# Reading a nanobody interface through side-chain swaps

The starting design is a 125-residue nanobody set against an OB-fold nucleic acid binding domain-containing protein from unclassified Bdellovibrionales, with its CDR3 loop running alongside a target strand.

Target sequence: MKASKLNVVTGILSPISWNTNNEVVEYSVYTDKDEDILLKGKNLDSNFRFFKNQKVKVSGNFLSSSSDLRVFQASRIEKSDDTV

Starting nanobody: DVQLVESGGGLVQPGGSLRLSCAASGRTSGLLLTGWFRQAPGKEREFVVAIFDDGKTYDAVSLEGRFTISRDNAKNTVYLQINSLRPEDTAVYYCASGELRIFLDGTKRKIKTYWGQGTLVTVSS

Computed backbone of the complex, before any changes:
């Protein structure tokens, strides 16, 4: 069976983890339900930095995880449009 | 329970200045990163500036130093100084604070975000 579509999460692309020098090491999508969905994504670090603190739509799939946060494997990020 | 209360908003002329305050109360331990967002009518909420508990700051690239954040740890209060106000700065300004967990290797992770109710800044043209 072939998956026909990806999941989409929408929210503000937010830093969620920092190293000891206060440099960002992980990002999340912060949703309108006050949830941080932790993002993973190969070769997406520059996209994360580019969209930092902007409203985004992230396409991908949720991963099975034992962590406190839902984890989303990101495949694509795009800016969400203004509502005006 | 954590409460953030913004104050200092109001009507101001272009070129003027305002100082916004964000007072935190309740269980404030662990609120290591506090910042400001704003939302203009019909626009998406956007990041303005943030400050860590050690005083390090970072801001949105497009703000060109007109916005200065500071903190008073004794009062659990963070301030946003806005100078050279322009009509496009008209927005509701929200204080947000991240409760961070510190791991043994010194890395920090946000485990919860608290938001204030917002304070309106209007720059009349």
């Amino acid at each position: 069976m072939k998956a026909s579509k990806l999941n989409v999460v929408t929210g503000i692309l937010s830093p969620i983890s920092w190293n000891t020098n206060n440099e960002v090491v992980e990002y999340s999508v912060y949703t309108d339900k006050d949830e941080d969905i932790l993002l993973k994504g190969k070769n997406l670090d520059s996209n994360f930095r580019f969209f930092k603190n902007q409203k985004v739509k992230v396409s991908g799939n949720f991963l099975s995880s034992s962590s406190d946060l839902r984890v989303f494997q990101a495949s694509r990020i795009e800016k969400s449009d203004d509502t005006v | 329970d954590v409460q953030l209360v913004e104050s200092g908003g109001g009507l101001v002329q272009p070129g003027g200045s305002l100082r916004l305050s964000c007072a935190a109360s309740g269980r404030t331990s662990g609120l290591l990163l506090t910042g400001w967002f704003r939302q203009a009518p019909g626009k998406e909420r956007e990041f303005v500036v943030a400050i860590f508990d050690d005083g390090k700051t970072y801001d949105a690239v497009s703000l060109e130093g007109r916005f200065t954040i500071s903190r008073d740890n004794a009062k659990n209060t963070v301030y946003l100084q806005i100078n050279s106000l322009r009509p496009e700065d008209t927005a509701v300004y929200y204080c947000a604070s991240g409760e961070l967990r510190i791991f043994l290797d010194g890395t920090k992770r946000k485990i919860k975000t608290y938001w204030g109710q917002g304070t309106l800044v209007t720059v009349s043209s």

Numbering is sequential along each chain and follows no antibody scheme. In CDR3, K108 and K110 form backbone hydrogen bonds with target W18 and I16, while R109 and K110 form salt bridges with target E26 and D36. Binder L33, F52, L100 and K110 gather around target W18, and CDR2 meets target N22. From the framework, E44, F47 and W115 reach target K55, N53 and Y30, respectively.

All structures here are computed, and every binding outcome is a prediction drawn from them, with nothing measured.

## 1. L100Q

Is the L100Q mutant predicted to be a poorer binder than the starting design?

Result: Yes, a far poorer one. L100 in CDR3 rests against the indole ring of target W18, whereas glutamine only grazes it. A polar amide is probably a poor substitute for hydrocarbon here. Binder E44 also loses its packing and salt bridge with target K55.

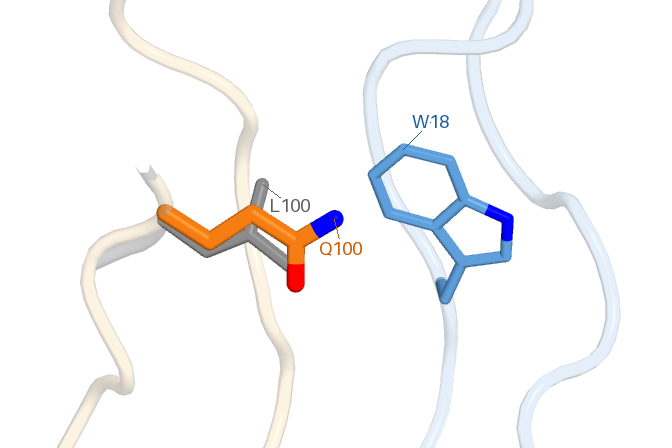
L100Q beside target W18, with the old side chain gray, the new one orange and the target blue. Only one of the repeated predictions is pictured each time, with dashes for its possible hydrogen bonds; some don't hold up in repeat predictions, and the text doesn't count them.

## 2. F52N

In what direction, if any, would F52N move predicted binding?

Result: Downward. The CDR2 phenylalanine lies against target W18 and N22, but asparagine holds neither, likely because it is smaller and more polar. Binder T107 gains contact with target N19, while binder E44 and K110 lose their packing against target K55 and W18.

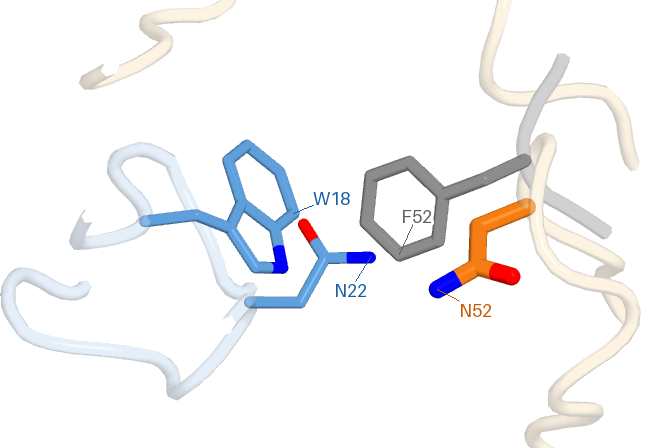
F52N with target W18 and N22.

## 3. R109L

Up, down, or flat: predicted binding after R109L?

Result: Down, by a wide margin. R109 in CDR3 hydrogen-bonds to target S17 and pairs with the negative charge of target E26. A leucine side chain can do neither, which may explain the drop, although the mutant cannot be placed reliably on the target.

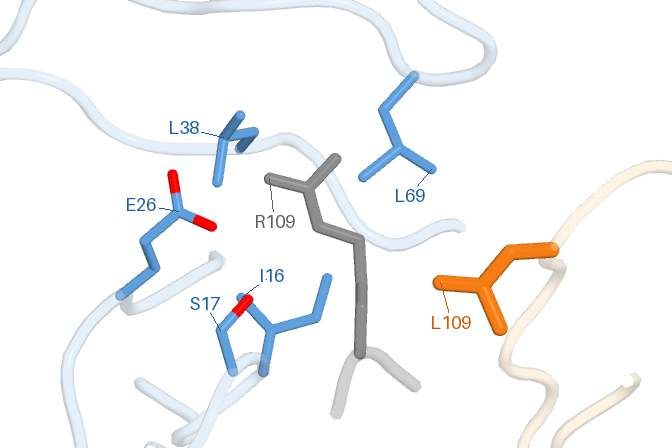
R109L laid onto the earlier design's pose, near target I16, S17 and E26.

## 4. K110Y

Is K110Y expected to bind more poorly than the best design so far, still the starting one?

Result: Yes, much more poorly. Besides its backbone bond to target I16, K110 offers a hydrocarbon stem to target W18 and a positive tip to target D36. Tyrosine removes that charge and adds bulk. Either could be costly, but the mutant's pose is too uncertain to tell.

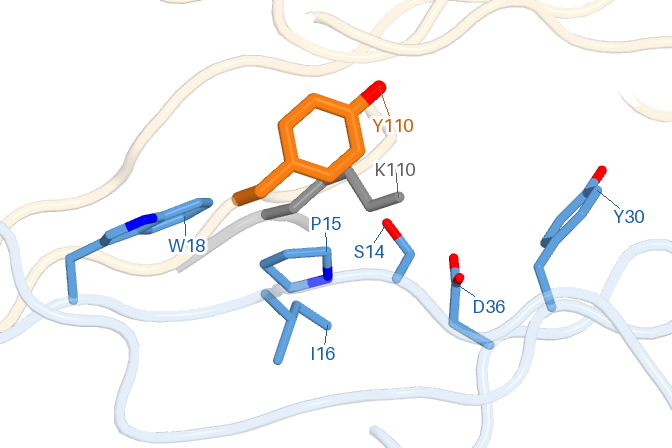
K110Y among target I16, W18, Y30 and D36.

## 5. F52Y/K108N

Which way, if at all, would F52Y/K108N move modelled binding?

Result: Steeply downward. One swap adds a hydroxyl to the ring that touches target W18 and N22. The other shortens and neutralizes a CDR3 residue that hydrogen-bonds to the same pair. No dependable pose emerges, and neither swap can be singled out as the cause.

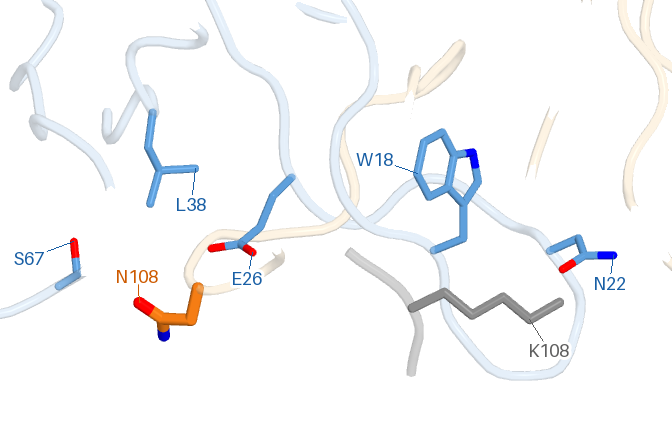
K108N laid onto the earlier design's pose, near target W18, N22 and E26.

## 6. Y58W

Up, down, or flat: computed binding after Y58W?

Result: Roughly flat. Neither tyrosine nor the larger tryptophan makes lasting contact with the target from this CDR2 position, so the extra ring surface seems to go unused. Binder K110 loses its packing against target W18, and the swap is not kept.

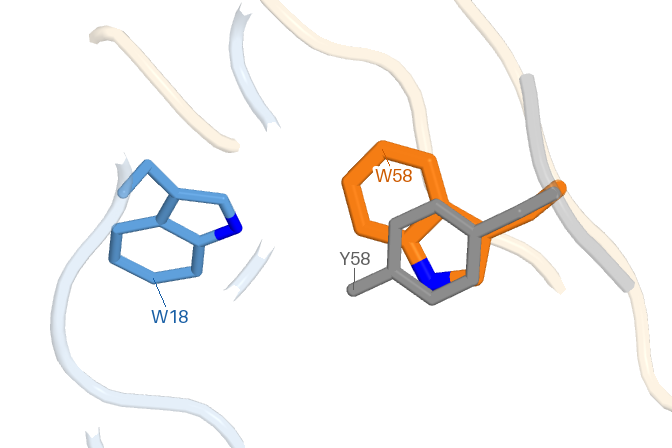
Y58W with target W18.

## 7. G106W

Is the G106W mutant a poorer predicted binder than the best design so far?

Result: Yes, far poorer. G106 in CDR3 only brushes target T20, yet with tryptophan the nanobody has no reliable placement. Glycine allows backbone shapes that other residues resist, so the loop may need its flexibility or its small size.

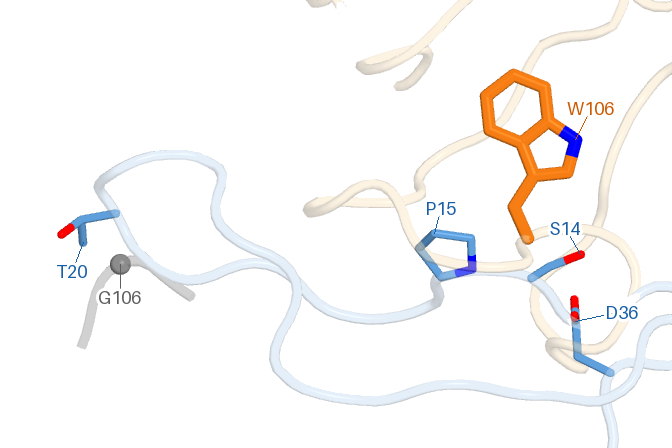
G106W laid onto the earlier design's pose, with target S14, P15, T20 and D36.

## 8. D54Q

In what direction, if any, would D54Q shift predicted binding?

Result: No direction; it stays about where it was. D54 in CDR2 hydrogen-bonds to target N22, and glutamine gives up that bond without finding another partner. The bond therefore appears to contribute little. Aspartate stays.

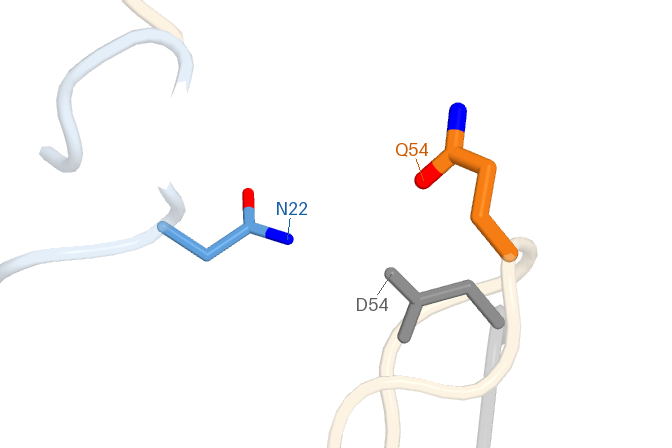
D54Q with target N22.

## 9. L33F

Up, down, or flat: expected binding after L33F?

Result: Sharply down. L33 in CDR1 sits against target W18. Phenylalanine is also hydrophobic, but its larger, rigid ring may not fit the space. That remains an inference, since the mutant yields no trustworthy pose.

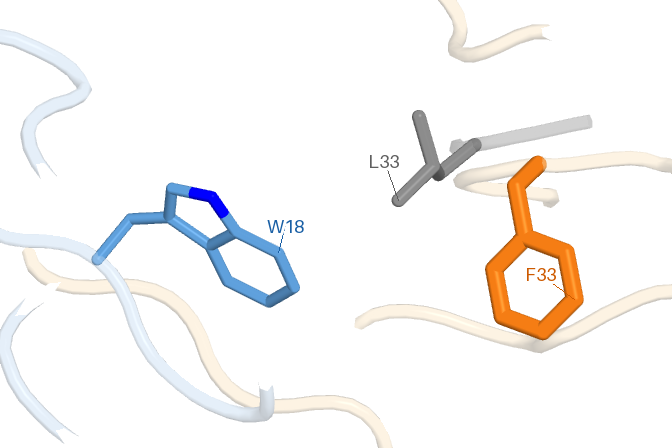
L33F with target W18.

## 10. G106N

Is G106N predicted to bind less well than the best design so far?

Result: Yes, far less well. Glycine's faint touch on target T20 again gives way to an uncertain pose. Asparagine and tryptophan differ greatly in size and polarity, so their shared outcome suggests that the loop depends on glycine itself.

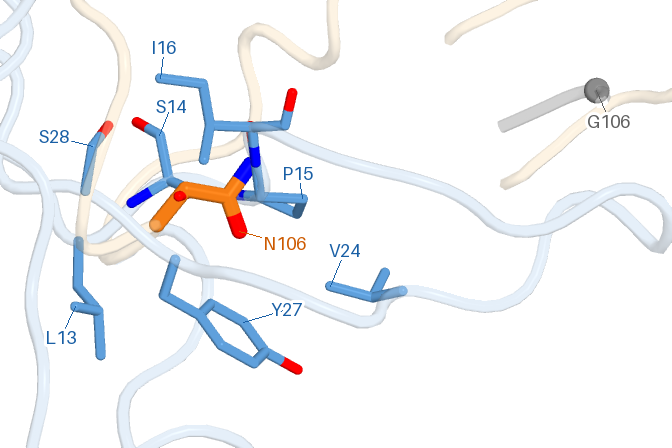
G106N laid onto the earlier design's pose, with target residues including S14, P15 and I16.

## 11. K110W

In what direction, if any, would K110W move computed binding?

Result: Far downward. Tryptophan keeps the backbone bond to target I16 and the contact with target W18, but loses the salt bridge to target D36, and the nanobody shifts. Binder K112 takes over that acid, and binder R109 trades its bond to target S17 for contact with I16. Binder D54 and L100 let go of target N22 and W18. As with tyrosine, a neutral ring seems unable to replace lysine.

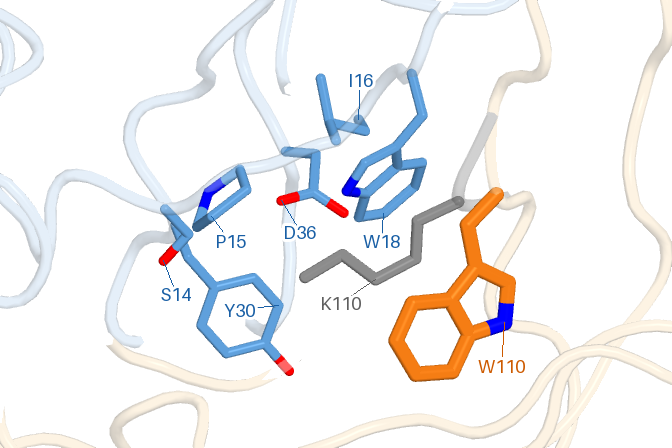
K110W among target I16, W18, Y30 and D36.

## 12. F103L/L104P

Up, down, or flat: predicted binding after F103L/L104P?

Result: Up, and this mutant becomes the best design so far. Neither CDR3 position holds on to the target before or after, though binder R109 gains packing against target I16. Proline restricts the backbone and might steady the loop, but the contacts do not establish a cause, and the two swaps share the credit.

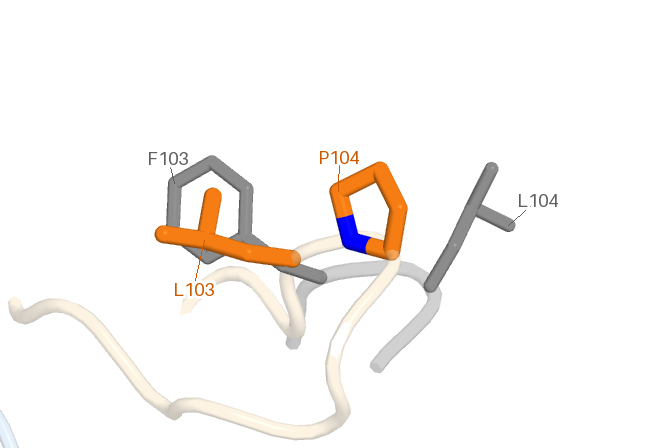
F103L/L104P, with no target residue close enough to be drawn.

## 13. L100M

Does adding L100M to F103L/L104P make a poorer predicted binder?

Result: No, a roughly equivalent one, and leucine stays. Methionine preserves the contact with target W18 that glutamine weakened, consistent with a preference for nonpolar side chains. Binder I111 gains contact with target D68, while binder R109 moves its packing from target I16 to S17 and nears the positive target K40. Binder F52 loses target N22, and binder K56 loses a hydrogen bond to the backbone of target N21.

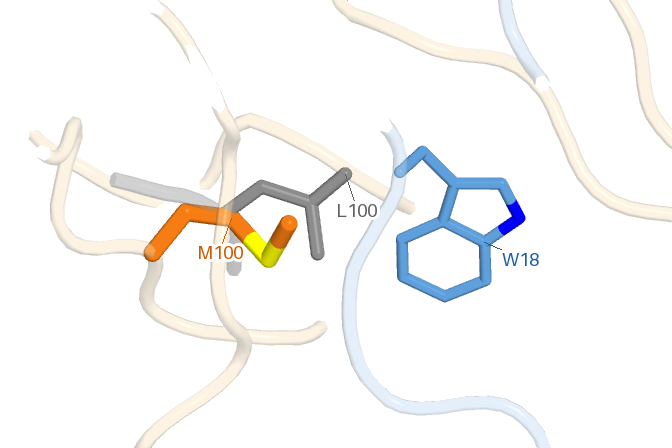
L100M with target W18.

## 14. R101H

Which way, if at all, would R101H move predicted binding?

Result: Neither way to speak of, so arginine stays. R101 in CDR3 only skims target D68, and histidine has no stable partner, so there seems little to lose. Binder R109 gives up target I16 and its hydrogen bond to S17, instead leaning on S17 close to target K40.

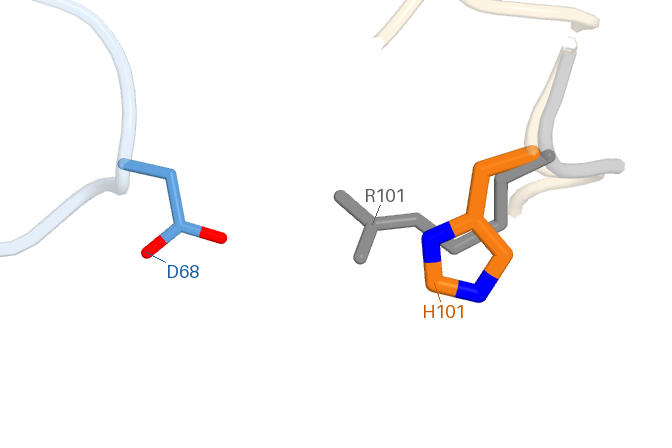
R101H with target D68.

## 15. R101E/K110L

Up, down, or flat: modelled binding after R101E/K110L?

Result: Down. Leucine retains the backbone bond to target I16 and the packing against I16 and W18, but cannot pair with target D36. Glutamate loses arginine's light touch on target D68. The pose shifts: binder F37 meets target F51, binder F47 leaves target N53, and binder R109 releases target I16 and S17. Losing lysine's charge fits the earlier K110 results, but R101E may also contribute.

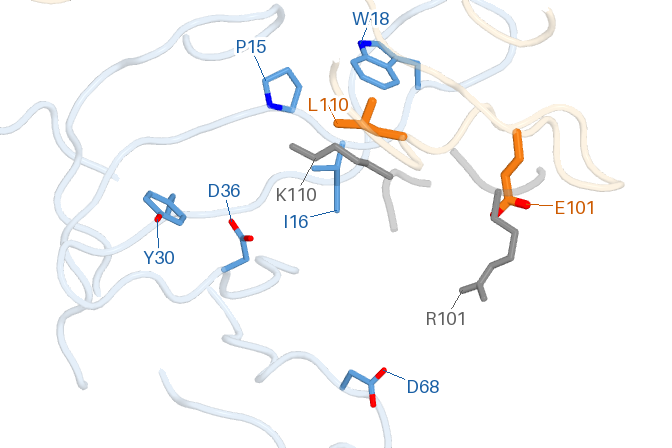
R101E/K110L with target I16, W18, D36 and D68.

## 16. Y58I/R109N

Is Y58I/R109N expected to be a poorer binder than the best design so far?

Result: Yes, a poorer one. Asparagine still hydrogen-bonds to target S17 but loses the salt bridge with E26 and the packing against I16. Binder Y58 grazes target P15, W18 and N53, whereas isoleucine grazes only W18. Binder K56 also loses its bond to target N21. The missing positive charge is a plausible cause, as with R109L, though this mutant cannot separate the swaps.

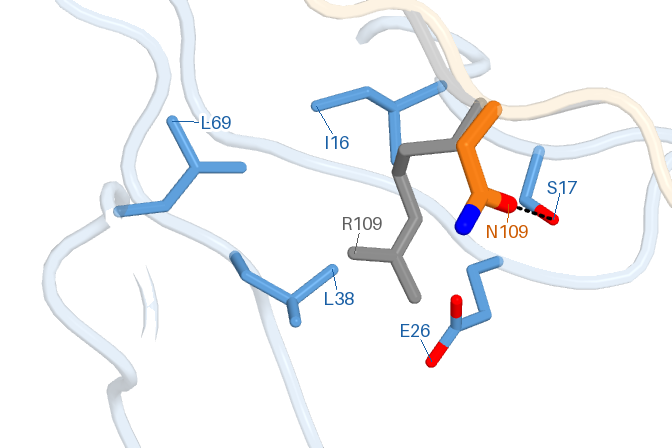
R109N near target I16, S17 and E26.

## 17. K108R

In what direction, if any, would K108R move predicted binding?

Result: Upward, and the swap joins F103L/L104P. Arginine keeps lysine's charge, its backbone bond with target W18 and its hydrogen bond to target N22. Elsewhere, binder I111 gains target D68 and binder L100 loses its packing against target W18. Binder R109 rests on target S17 near K40, giving up the S17 hydrogen bond and I16 contact. Similar rearrangements accompany flat outcomes, so the contacts do not clearly explain the gain.

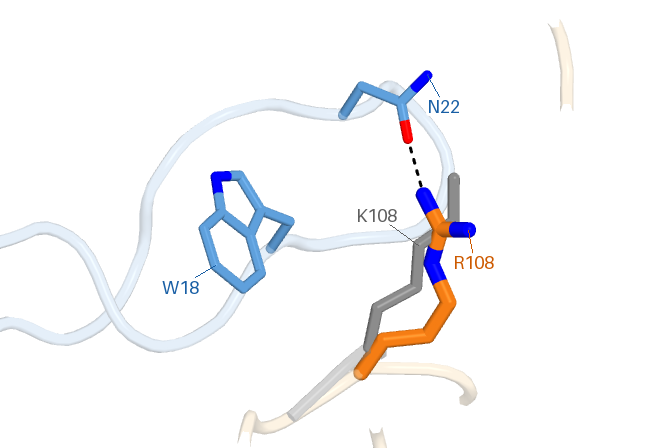
K108R with target W18 and N22.

## 18. Y58I

Up, down, or flat: computed binding after adding Y58I to the best design so far?

Result: Up, and the swap is kept. Tyrosine only brushes target W18, while isoleucine settles against it, although binder T113 loses contact with target Y30. A compact, branched side chain seems to fit better than tyrosine or tropaniline-sized rings such as tryptophan's. This also points toward R109N as the liability in Y58I/R109N, though that mutant lacked K108R.

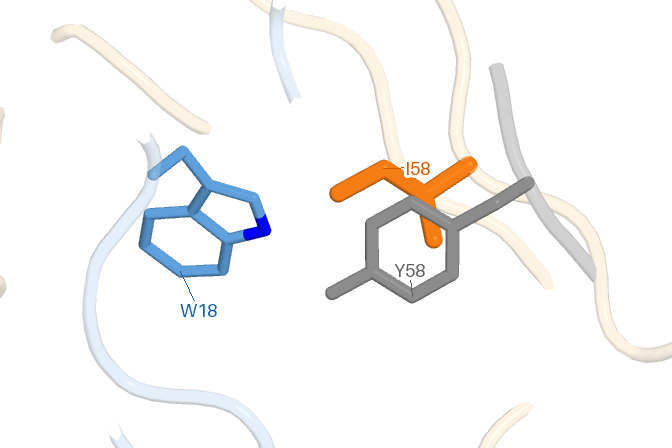
Y58I with target W18.

## What this target wants from a binder

The best design overall carries Y58I/F103L/L104P/K108R. It is predicted to bind far better than the start, and its interface is modelled with confidence.

Final nanobody: DVQLVESGGGLVQPGGSLRLSCAASGRTSGLLLTGWFRQAPGKEREFVVAIFDDGKTIDAVSLEGRFTISRDNAKNTVYLQINSLRPEDTAVYYCASGELRILPDGTRRKIKTYWGQGTLVTVSS

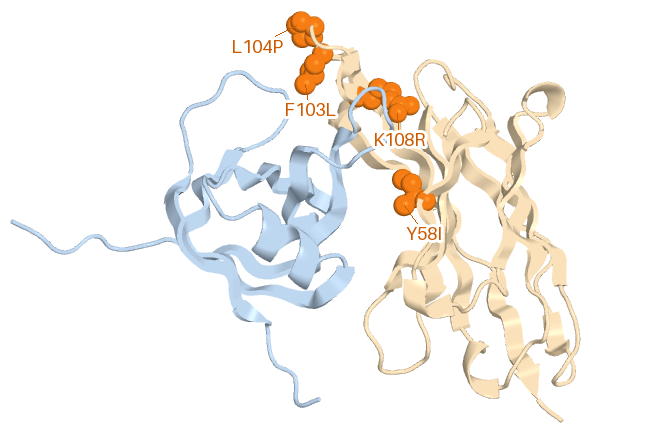
The whole final complex, with the target pale blue, the binder pale orange and side chains that differ from the start as orange spheres.

The predictions favor a CDR3 that pairs its backbone with target I16 and W18 and carries positive side chains: arginine at 108, R109 facing target E26 and K110 facing target D36. Around target W18, they favor nonpolar binder residues of suitable shape: L33, F52, I58 and leucine or methionine at 100, although L100 no longer packs there in the final model. The loop fares best with G106 and the L103/P104 pair.

In the final model, binder E44, R45 and R101 also form salt bridges with target K55, D34 and D68, and binder F47 and W115 meet target N53 and Y30. The framework positions among these are untested.

The predictions argue against neutralizing binder 109 or 110, placing polar amides at 52 or 100, putting aromatic rings at 33 or 110, and replacing G106.